The surface covered by the binder lay near the C-terminus of a bacterial FecR domain-containing protein, and consisted of two β-strands and their adjoining loops. The binder, a 94-residue minibinder, was modelled with its second and third strands running along these target strands and its second helix at one end of the site. All structures and effects on binding described here came from computation, and none was tested in the laboratory.

The target sequence was: MLKKIAIFILAPLTIQANVLFGEEFIGGLRNAKGTCSIERNGVDIPAQNGFKILQNDILKTGPNGSIGVIFKDNTRISMGPDSRIVMSRYVFEPDQNRFSFLAKIVKGSLSYISGSLGKLSPESVAVETPTATVGIRGTRFLLKIDNP

The starting binder sequence was: EEDDDGWLEFRVEVDEDSVIPDMYELVMKALPEMIDKLGFTEEEKKKLEEFRERLEIISESPWMEIKIRLPNGKSLYIKAELEDGELRVRFKVR

Folding the sequences together gives this model.
Amino acid sequence: MLKKIAIFILAPLTIQANVLFGEEFIGGLRNAKGTCSIERNGVDIPAQNGFKILQNDILKTGPNGSIGVIFKDNTRISMGPDSRIVMSRYVFEPDQNRFSFLAKIVKGSLSYISGSLGKLSPESVAVETPTATVGIRGTRFLLKIDNP
Amino acid sequence: EEDDDGWLEFRVEVDEDSVIPDMYELVMKALPEMIDKLGFTEEEKKKLEEFRERLEIISESPWMEIKIRLPNGKSLYIKAELEDGELRVRFKVR
């Protein structure tokens, strides 16, 4: 007769669903190459494809780096080498007719391809540079800052 | 030409060899004449030259708006619009 010891240990299933569903992301990283990082709340995080981007994240590329971002509205940006871009404002609420896209480029290069935000509200798209604010109503543009 | 709101306007015919001109390049070609006509200080001219040297934009948009920050809380506003083969560039200081 085999002696059976029934140890009834339920491993606790810890799911932090509120943390996962509580994040207000604006887009995701794509095609990260070379030296890339995200600065969030003063902390540098190595960039990886699929990483969720929040408003006010600072995207950084080194001399051999590049980053692409696809936003919730399918707006797409790309950053070339030696770039620093702040995602200062992103609002895409078509049901409430609220739109805003503001990227601040500190240095480097930015390529932009419009998504639904830029098509529905072209006037809501702007890029801020150290010396100017630029509004462009179009499907795509490239902006570069020569930083001494 | 200045309109009622104080905008200085330049008109440029677009070369027929270009289907969609580089709006930023055309605006930057008009900028030196605008600087002469609007009478900026040497400090303001230095800021405008810094802007010209450091920023490059390539766009196929028929519309562009630029606000350049100047000393003493002033700004130079630039509006460019392409319509029917003619570029209209308007400048104002506030």
């Amino acid at each position: 007769m085999l002696k059976k010891i029934a140890i009834f240990i339920l491993a606790p299933l810890t799911i932090q669903a509120n943390v996962l569903f509580g994040e207000e992301f604006i887009g995701g990283l794509r095609n990260a190459k070379g030296t890339c990082s995200i600065e969030r709340n003063g902390v540098d995080i190595p960039a990886q494809n699929g990483f969720k981007i929040l408003q006010n994240d600072i995207l950084k590329t080194g001399p051999n780096g590049s980053i692409g971002v696809i936003f919730k509205d399918n707006t797409r940006i790309s950053m070339g080498p030696d770039s620093r871009i702040v995602m200062s404002r992103y609002v895409f609420e078509p049901d409430q007719n609220r739109f805003s896209f503001l990227a601040k480029i500190v240095k480097g290069s930015l390529s932009y391809i419009s998504g639904s935000l830029g098509k529905l509200s072209p006037e809501s798209v702007a890029v801020e540079t150290p010396t100017a604010t630029v509004g462009i109503r179009g499907t795509r543009f490239l902006l570069k800052i020569d930083n001494p | 030409e200045e309109d009622d709101d104080g905008w200085l306007e330049f008109r440029v015919e677009v070369d027929e060899d270009s289907v969609i001109p580089d709006m930023y390049e055309l605006v930057m070609k008009a900028l030196p004449e605008m600087i002469d006509k609007l009478g900026f200080t040497e400090e303001e001219k230095k800021k405008l030259e810094e802007f010209r040297e450091r920023l490059e934009i390539i766009s196929e948009s028929p519309w562009m708006e630029i606000k350049i920050r100047l000393p003493n809380g002033k700004s130079l506003y630039i509006k460019a619009e392409l319509e029917d083969g003619e570029l209209r560039v308007r400048f104002k200081v506030r």

Each design was made from, and compared with, the best sequence so far, termed the parent sequence. Residues numbered up to 94 below belong to the binder, and those with higher numbers to the target.

The first design combined E56K and I57T on the second strand, where Glu56 paired its backbone with target Lys144 and Ile57 packed against Val134 and Leu143. The pair was predicted to be severely damaging, and no reliable complex emerged. Threonine may have been too small and polar for this hydrophobic patch, although the charge reversal could also have contributed.

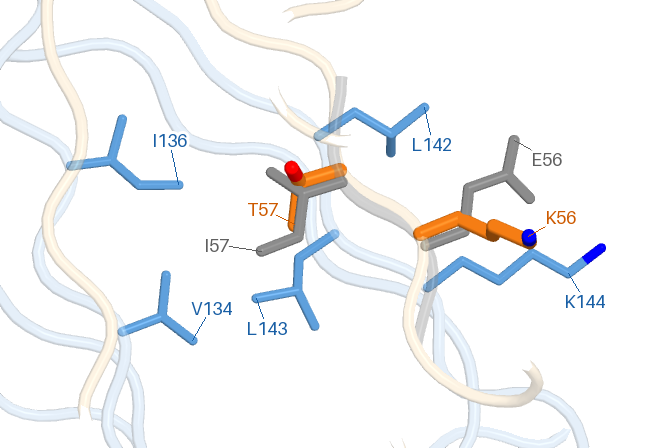
E56K and I57T near target Val134, Leu143 and Lys144, with old side chains in gray, new ones in orange and target residues in blue. In every panel, a dashed line is a polar contact in that particular model; a bond that most other predictions lack is treated as absent in the text.

F51S and I68G altered helical Phe51, which rested on target Thr131 and Ala132, and Ile68, which only grazed them. This design scored far below the parent sequence and could not be docked with confidence. Removing two large hydrophobic side chains probably weakened this end of the interface, or the binder's own fold.

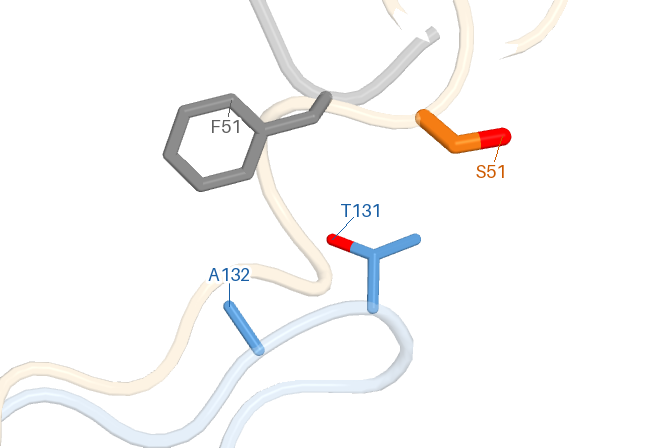
F51S, laid onto the earlier design's pose, beside target Thr131 and Ala132.

I57S, K67L and R69V came next. Ile57 contacted Val134 and Leu143, Lys67 paired with the backbone of Thr133, and Arg69 formed a salt bridge to Glu128 and a network of contacts from Thr129 to Thr133. The calculation strongly disfavored the combination, leaving its binding mode uncertain. A small polar residue at position 57 was again a plausible cause, though the change was not isolated.

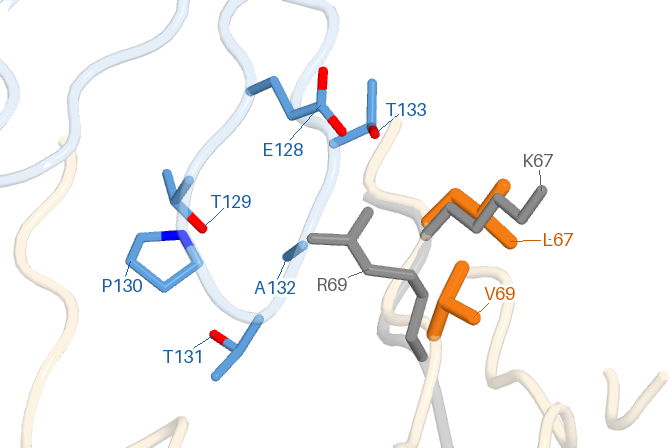
R69V and K67L, laid onto the earlier design's pose, beside target residues Glu128 to Thr133.

E53D and I66V shortened Glu53, which was marginally in contact with target Asp146, and Ile66, which packed on Val134. The predicted effect was negative. Both replacements kept those contacts, but Met64 lost its packing on Ile136 and Arg69 its packing on Ala132, suggesting a looser fit along the third strand.

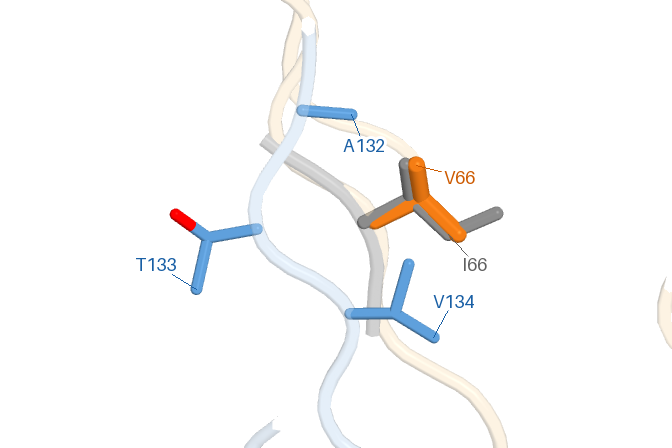
I66V with target Ala132, Thr133 and Val134.

In L55Q, S59M and R69S, the residues replaced were Leu55, lying against Thr129 and Leu143; Ser59, loosely adjacent to Ile136, Arg140 and Phe141; and the extensively bonded Arg69. This design scored below the parent sequence. Gln55 hydrogen-bonded to Thr131 and packed on Leu143 and Ile145, Met59 reached Phe141, and Ser69 retained only backbone pairing with Thr131. The gains may not have offset the loss of hydrophobic packing between Ile57 and Val134 and between Met64 and Ile136.

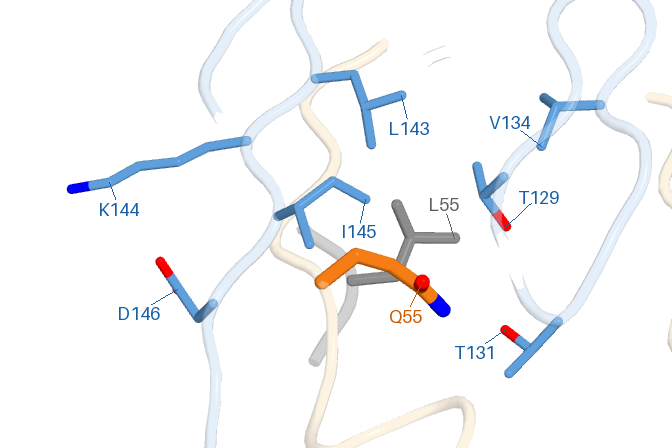
L55Q among target Thr129, Thr131, Leu143 and Ile145.

R54H and I66H introduced histidine in place of Arg54, which hydrogen-bonded to the Asp146 backbone and packed on Pro148, and of Ile66, a partner of Val134. Together they were predicted to be highly deleterious, with no dependable model of the complex. Histidine lacks the reach of arginine and is a polar substitute for isoleucine, so either change could have been responsible.

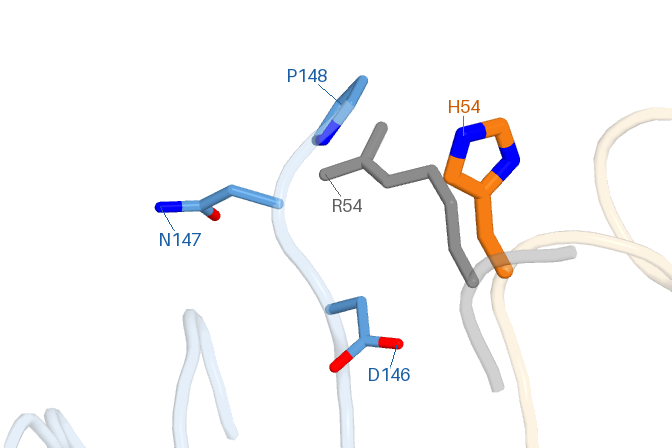
R54H beside target Asp146, Asn147 and Pro148.

E56T, S61A and K67R were then examined together. Glu56 and Lys67 paired through their backbones with Lys144 and Thr133, respectively, while Ser61 hydrogen-bonded to the backbone of Arg137. The set was predicted to be advantageous and became the parent sequence. Both pairings survived, Ala61 only brushed the target, and Arg69 lost its salt bridge, but Trp63 gained backbone bonding with Arg137. This extended pairing, and the preference of threonine for strands, may explain the gain.

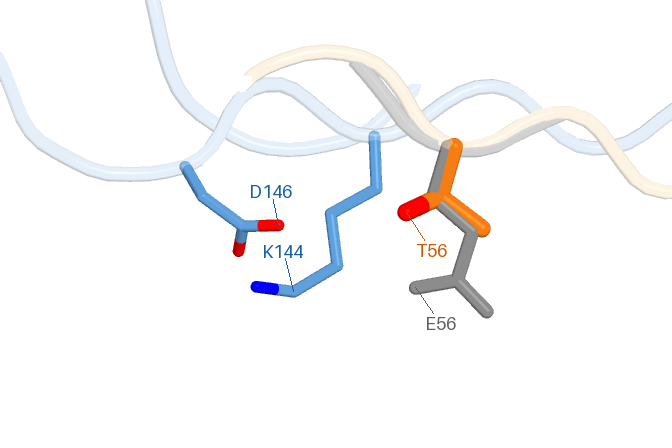
E56T with target Lys144 and Asp146.

E65N and R69P acted on the third strand, where Glu65 paired with Gly135 and Arg69 still hydrogen-bonded to Thr129, Pro130, Thr131 and Thr133. The calculation favored this design, and both changes were carried forward. Asn65 preserved the pairing, whereas Pro69 made only glancing contact with Thr131 and Ala132. The contacts did not account for the improvement, but the Arg69 network was evidently dispensable.

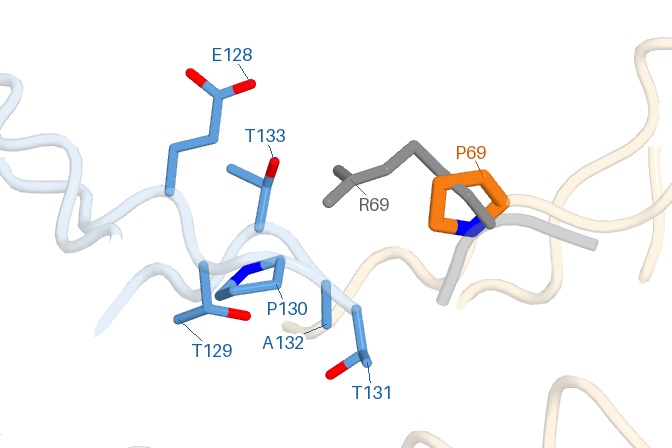
R69P beside target residues Glu128 to Thr133.

A further design carried L55V, I58P and R67K. Leu55 packed on Thr129 and Leu143, Ile58 both paired with and packed on Leu142, and Arg67 paired with Thr133. The predicted effect was strongly negative, and the binder could not be placed reliably. Proline has no amide hydrogen and probably interrupted the pairing in mid-strand, although the shorter residue at position 55 may have added to the cost.

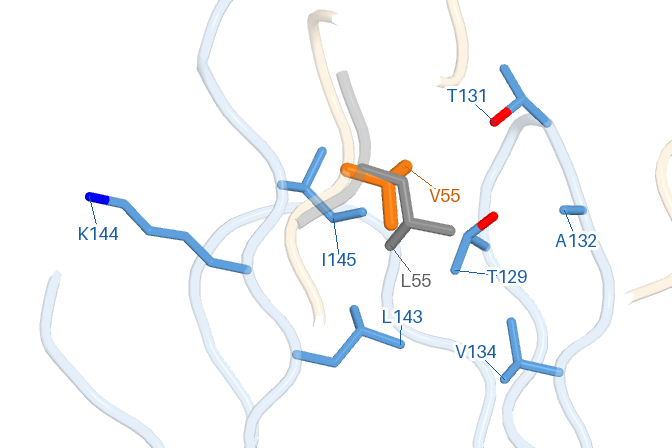
L55V near target Thr129, Leu143 and Ile145.

E60N and N65S changed the loop residue Glu60, which scarcely reached Arg140, and Asn65, the backbone partner of Gly135. The result scored above the parent sequence and replaced it. Ser65 maintained the pairing, while Asn60 formed hydrogen bonds with Thr139 and the backbone of Arg140. Anchoring of the binder loop by this short amide was the likelier source of the benefit, though the two changes were not separated.

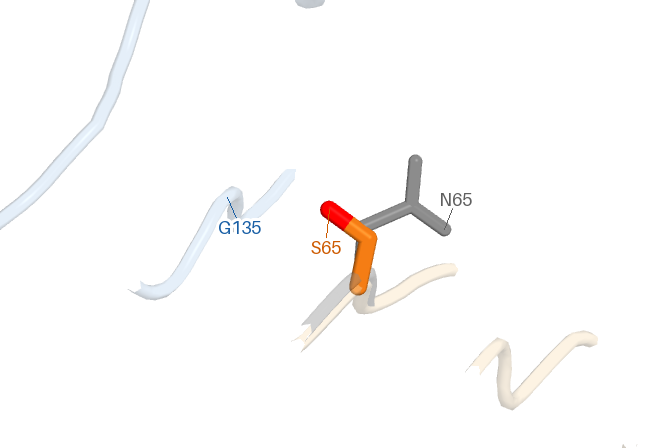
N65S beside target Gly135.

L55Y, I57V and I58K altered the hydrophobic residues of the second strand, which between them covered Thr129, Val134, Leu142 and Leu143. The design was heavily disfavored by the calculation. Tyr55 hydrogen-bonded to Thr129 and Thr131 and packed on Thr129, Pro130 and Ile145, and Thr56 gained bonds to Asp146. However, Val57 no longer reached Val134, Lys58 kept only backbone pairing, Glu50 and Phe51 lost Thr131, and Arg54 lost a bond to Asp146. The bulky tyrosine may have displaced the helix.

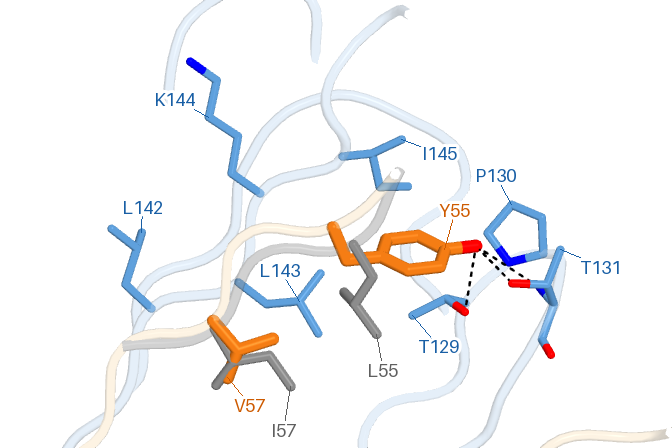
L55Y and I57V with target Thr129, Pro130, Thr131, Leu143 and Ile145.

L55V was next paired with W63K, affecting the leucine on Thr129 and Leu143 and a tryptophan that lay over Gly135 and Arg137. This was predicted to be very damaging. Val55 made only slight contact with the target, while Lys63 held Arg137 but not Gly135, and Ser59 gained a bond to the Arg140 backbone. Reduced packing at both sites, and a positive charge beside Arg137, were plausible causes.

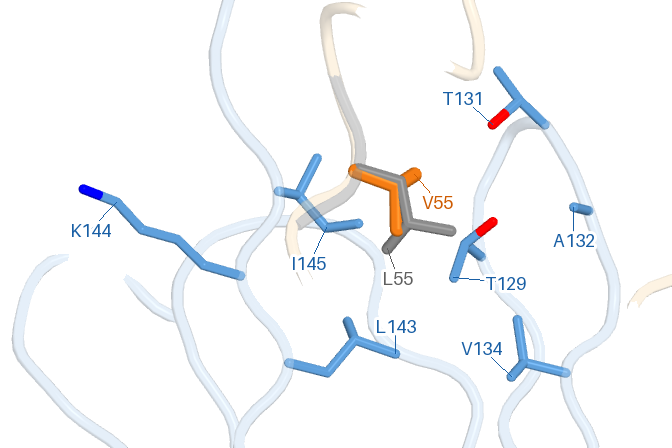
L55V with target Thr129, Thr131, Leu143, Lys144 and Ile145.

Combining L55V with I58K again changed the residues packed on Thr129, Leu143 and Leu142. The design scored below the parent sequence. Val55 retained Thr129 but lost Leu143, and Lys58 paired with Leu142 without packing on it. Valine appeared too short to span the space filled by leucine.

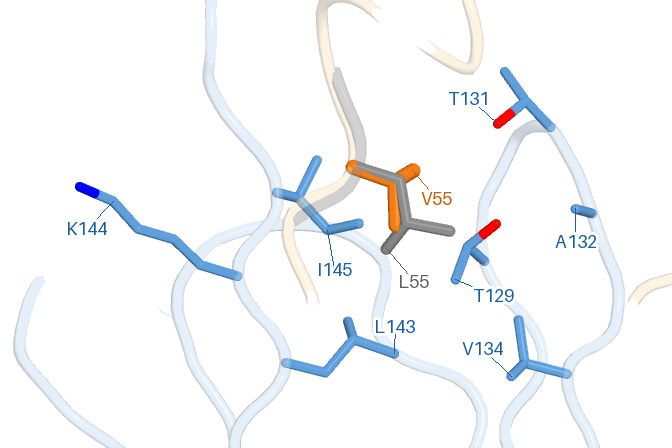
L55V between target Thr129 and Leu143.

E50Y, F51L and A61K involved Glu50, which packed on Thr131; Phe51, which covered Thr131 and Ala132; and Ala61, which skirted residues Ile136 to Gly138. Their predicted effect was markedly negative. Tyr50 merely grazed Pro148 and Leu51 lost Ala132, although Lys61 packed on Arg137 and Asn60 on Arg140. Arg54 lost a bond to Asp146, and Ile58 and Ser59 lost their packing, suggesting a disturbance along the length of the interface.

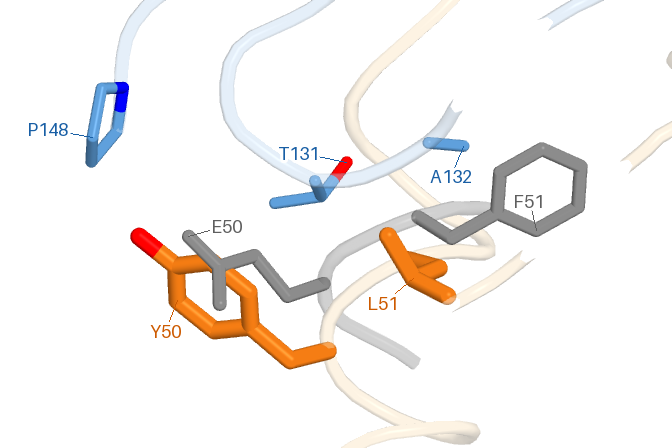
F51L and E50Y near target Thr131, Ala132 and Pro148.

I58K and S65E replaced the backbone partners of Leu142 and Gly135, of which Ile58 also packed on its partner. The changes were predicted to be neutral and were not retained. Both pairings persisted despite the loss of packing on Leu142, implying that these positions contributed mainly through the backbone. This also pointed to L55V as the costly change in its earlier combination with I58K.

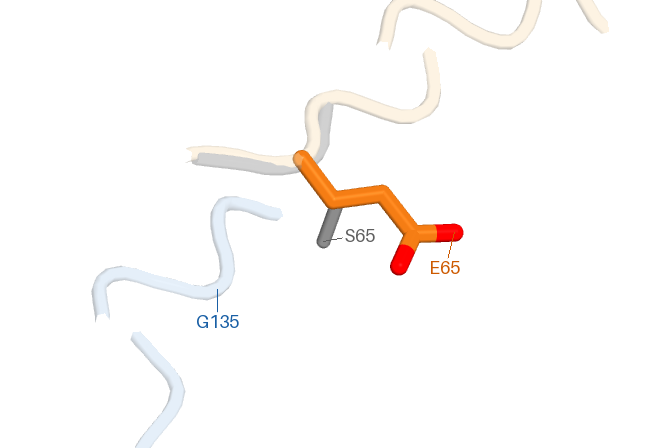
S65E beside target Gly135.

E50K, A61I and M64Y altered Glu50 on Thr131, Ala61 at the margin of the Arg137 loop, and Met64, which packed on Val134 and Ile136. The design scored far below the parent sequence and gave no credible docking. A rigid ring may have fitted poorly where flexible methionine had lain, but neither of the other changes could be excluded.

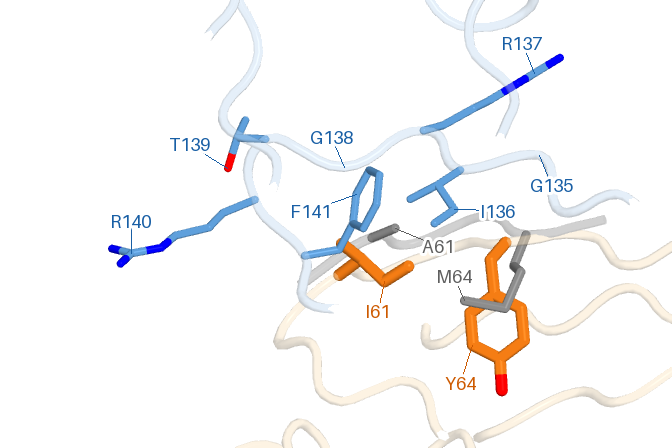
A61I and M64Y beside target residues Gly135 to Phe141.

I58K was also combined with S59A, changing the neighbors that packed on Leu142 and Phe141. The pair was predicted to be tolerated, with no clear gain, and the parent sequence was kept. Lys58 here both paired with and packed on Leu142, presumably through its aliphatic stem, while Ala59 contacted Ile136 instead of Phe141.

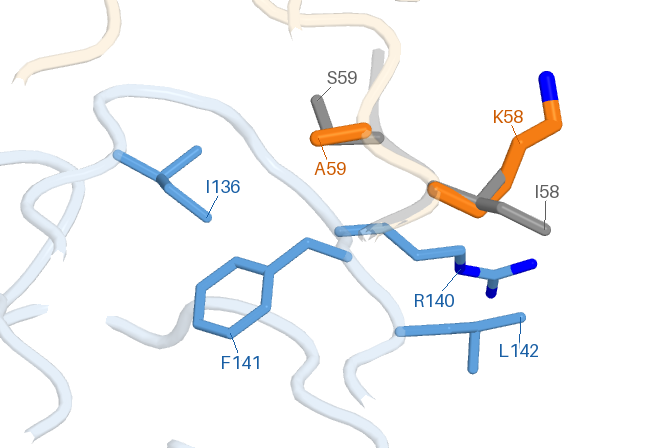
S59A and I58K with target Ile136, Arg140, Phe141 and Leu142.

F51Y and I58A modified the ring resting on Thr131 and Ala132 and the side chain covering Leu142. The calculation strongly disfavored them. Tyr51 kept the contacts of phenylalanine, but Glu50 lost Thr131 and Ala58 retained only backbone pairing. The added hydroxyl may have shifted the helix, or alanine weakened the strand; these modest differences did not fully explain so large an effect.

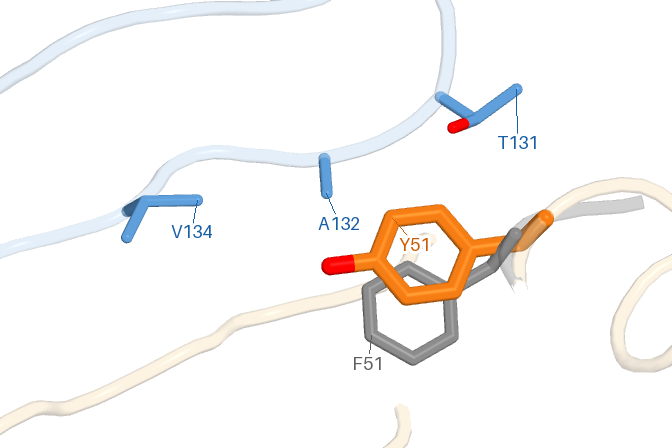
F51Y with target Thr131, Ala132 and Val134.

The best design overall was the one produced by E60N and N65S. It differed from the start by E56T, E60N, S61A, E65S, K67R and R69P, scored far above it, and had a confidently predicted interface.

Its sequence was: EEDDDGWLEFRVEVDEDSVIPDMYELVMKALPEMIDKLGFTEEEKKKLEEFRERLTIISNAPWMSIRIPLPNGKSLYIKAELEDGELRVRFKVR

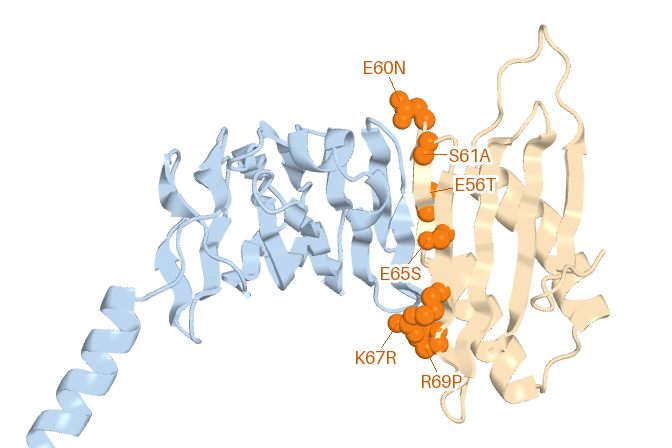
The final complex, with the target in pale blue, the binder in pale orange and side chains that differ from the start as orange spheres.

Taken together, the predictions favored a binder that paired with both target strands, through positions 54, 56, 58 and 60 on one side and 63, 65 and 67 on the other. Position 58 accepted isoleucine or lysine, and position 65 several polar residues. Side-chain requirements appeared stricter over the largely hydrophobic surface of Ala132, Val134, Ile136 and Leu143, where Phe51, Leu55, Ile57, Met64 and Ile66 were preferred. At the edges, the favored sequence had Arg54 at Asp146 and Pro148, Trp63 over Gly135 and Arg137, and Asn60 bonded to Thr139 and Arg140, with no need for arginine at position 69. Because changes were always made in groups, these assignments remained inferences. The calculations argued against shortening, enlarging or adding polarity to the central hydrophobic side chains, against proline in the middle of a paired strand, and against gaining hydrogen bonds at the expense of that packing.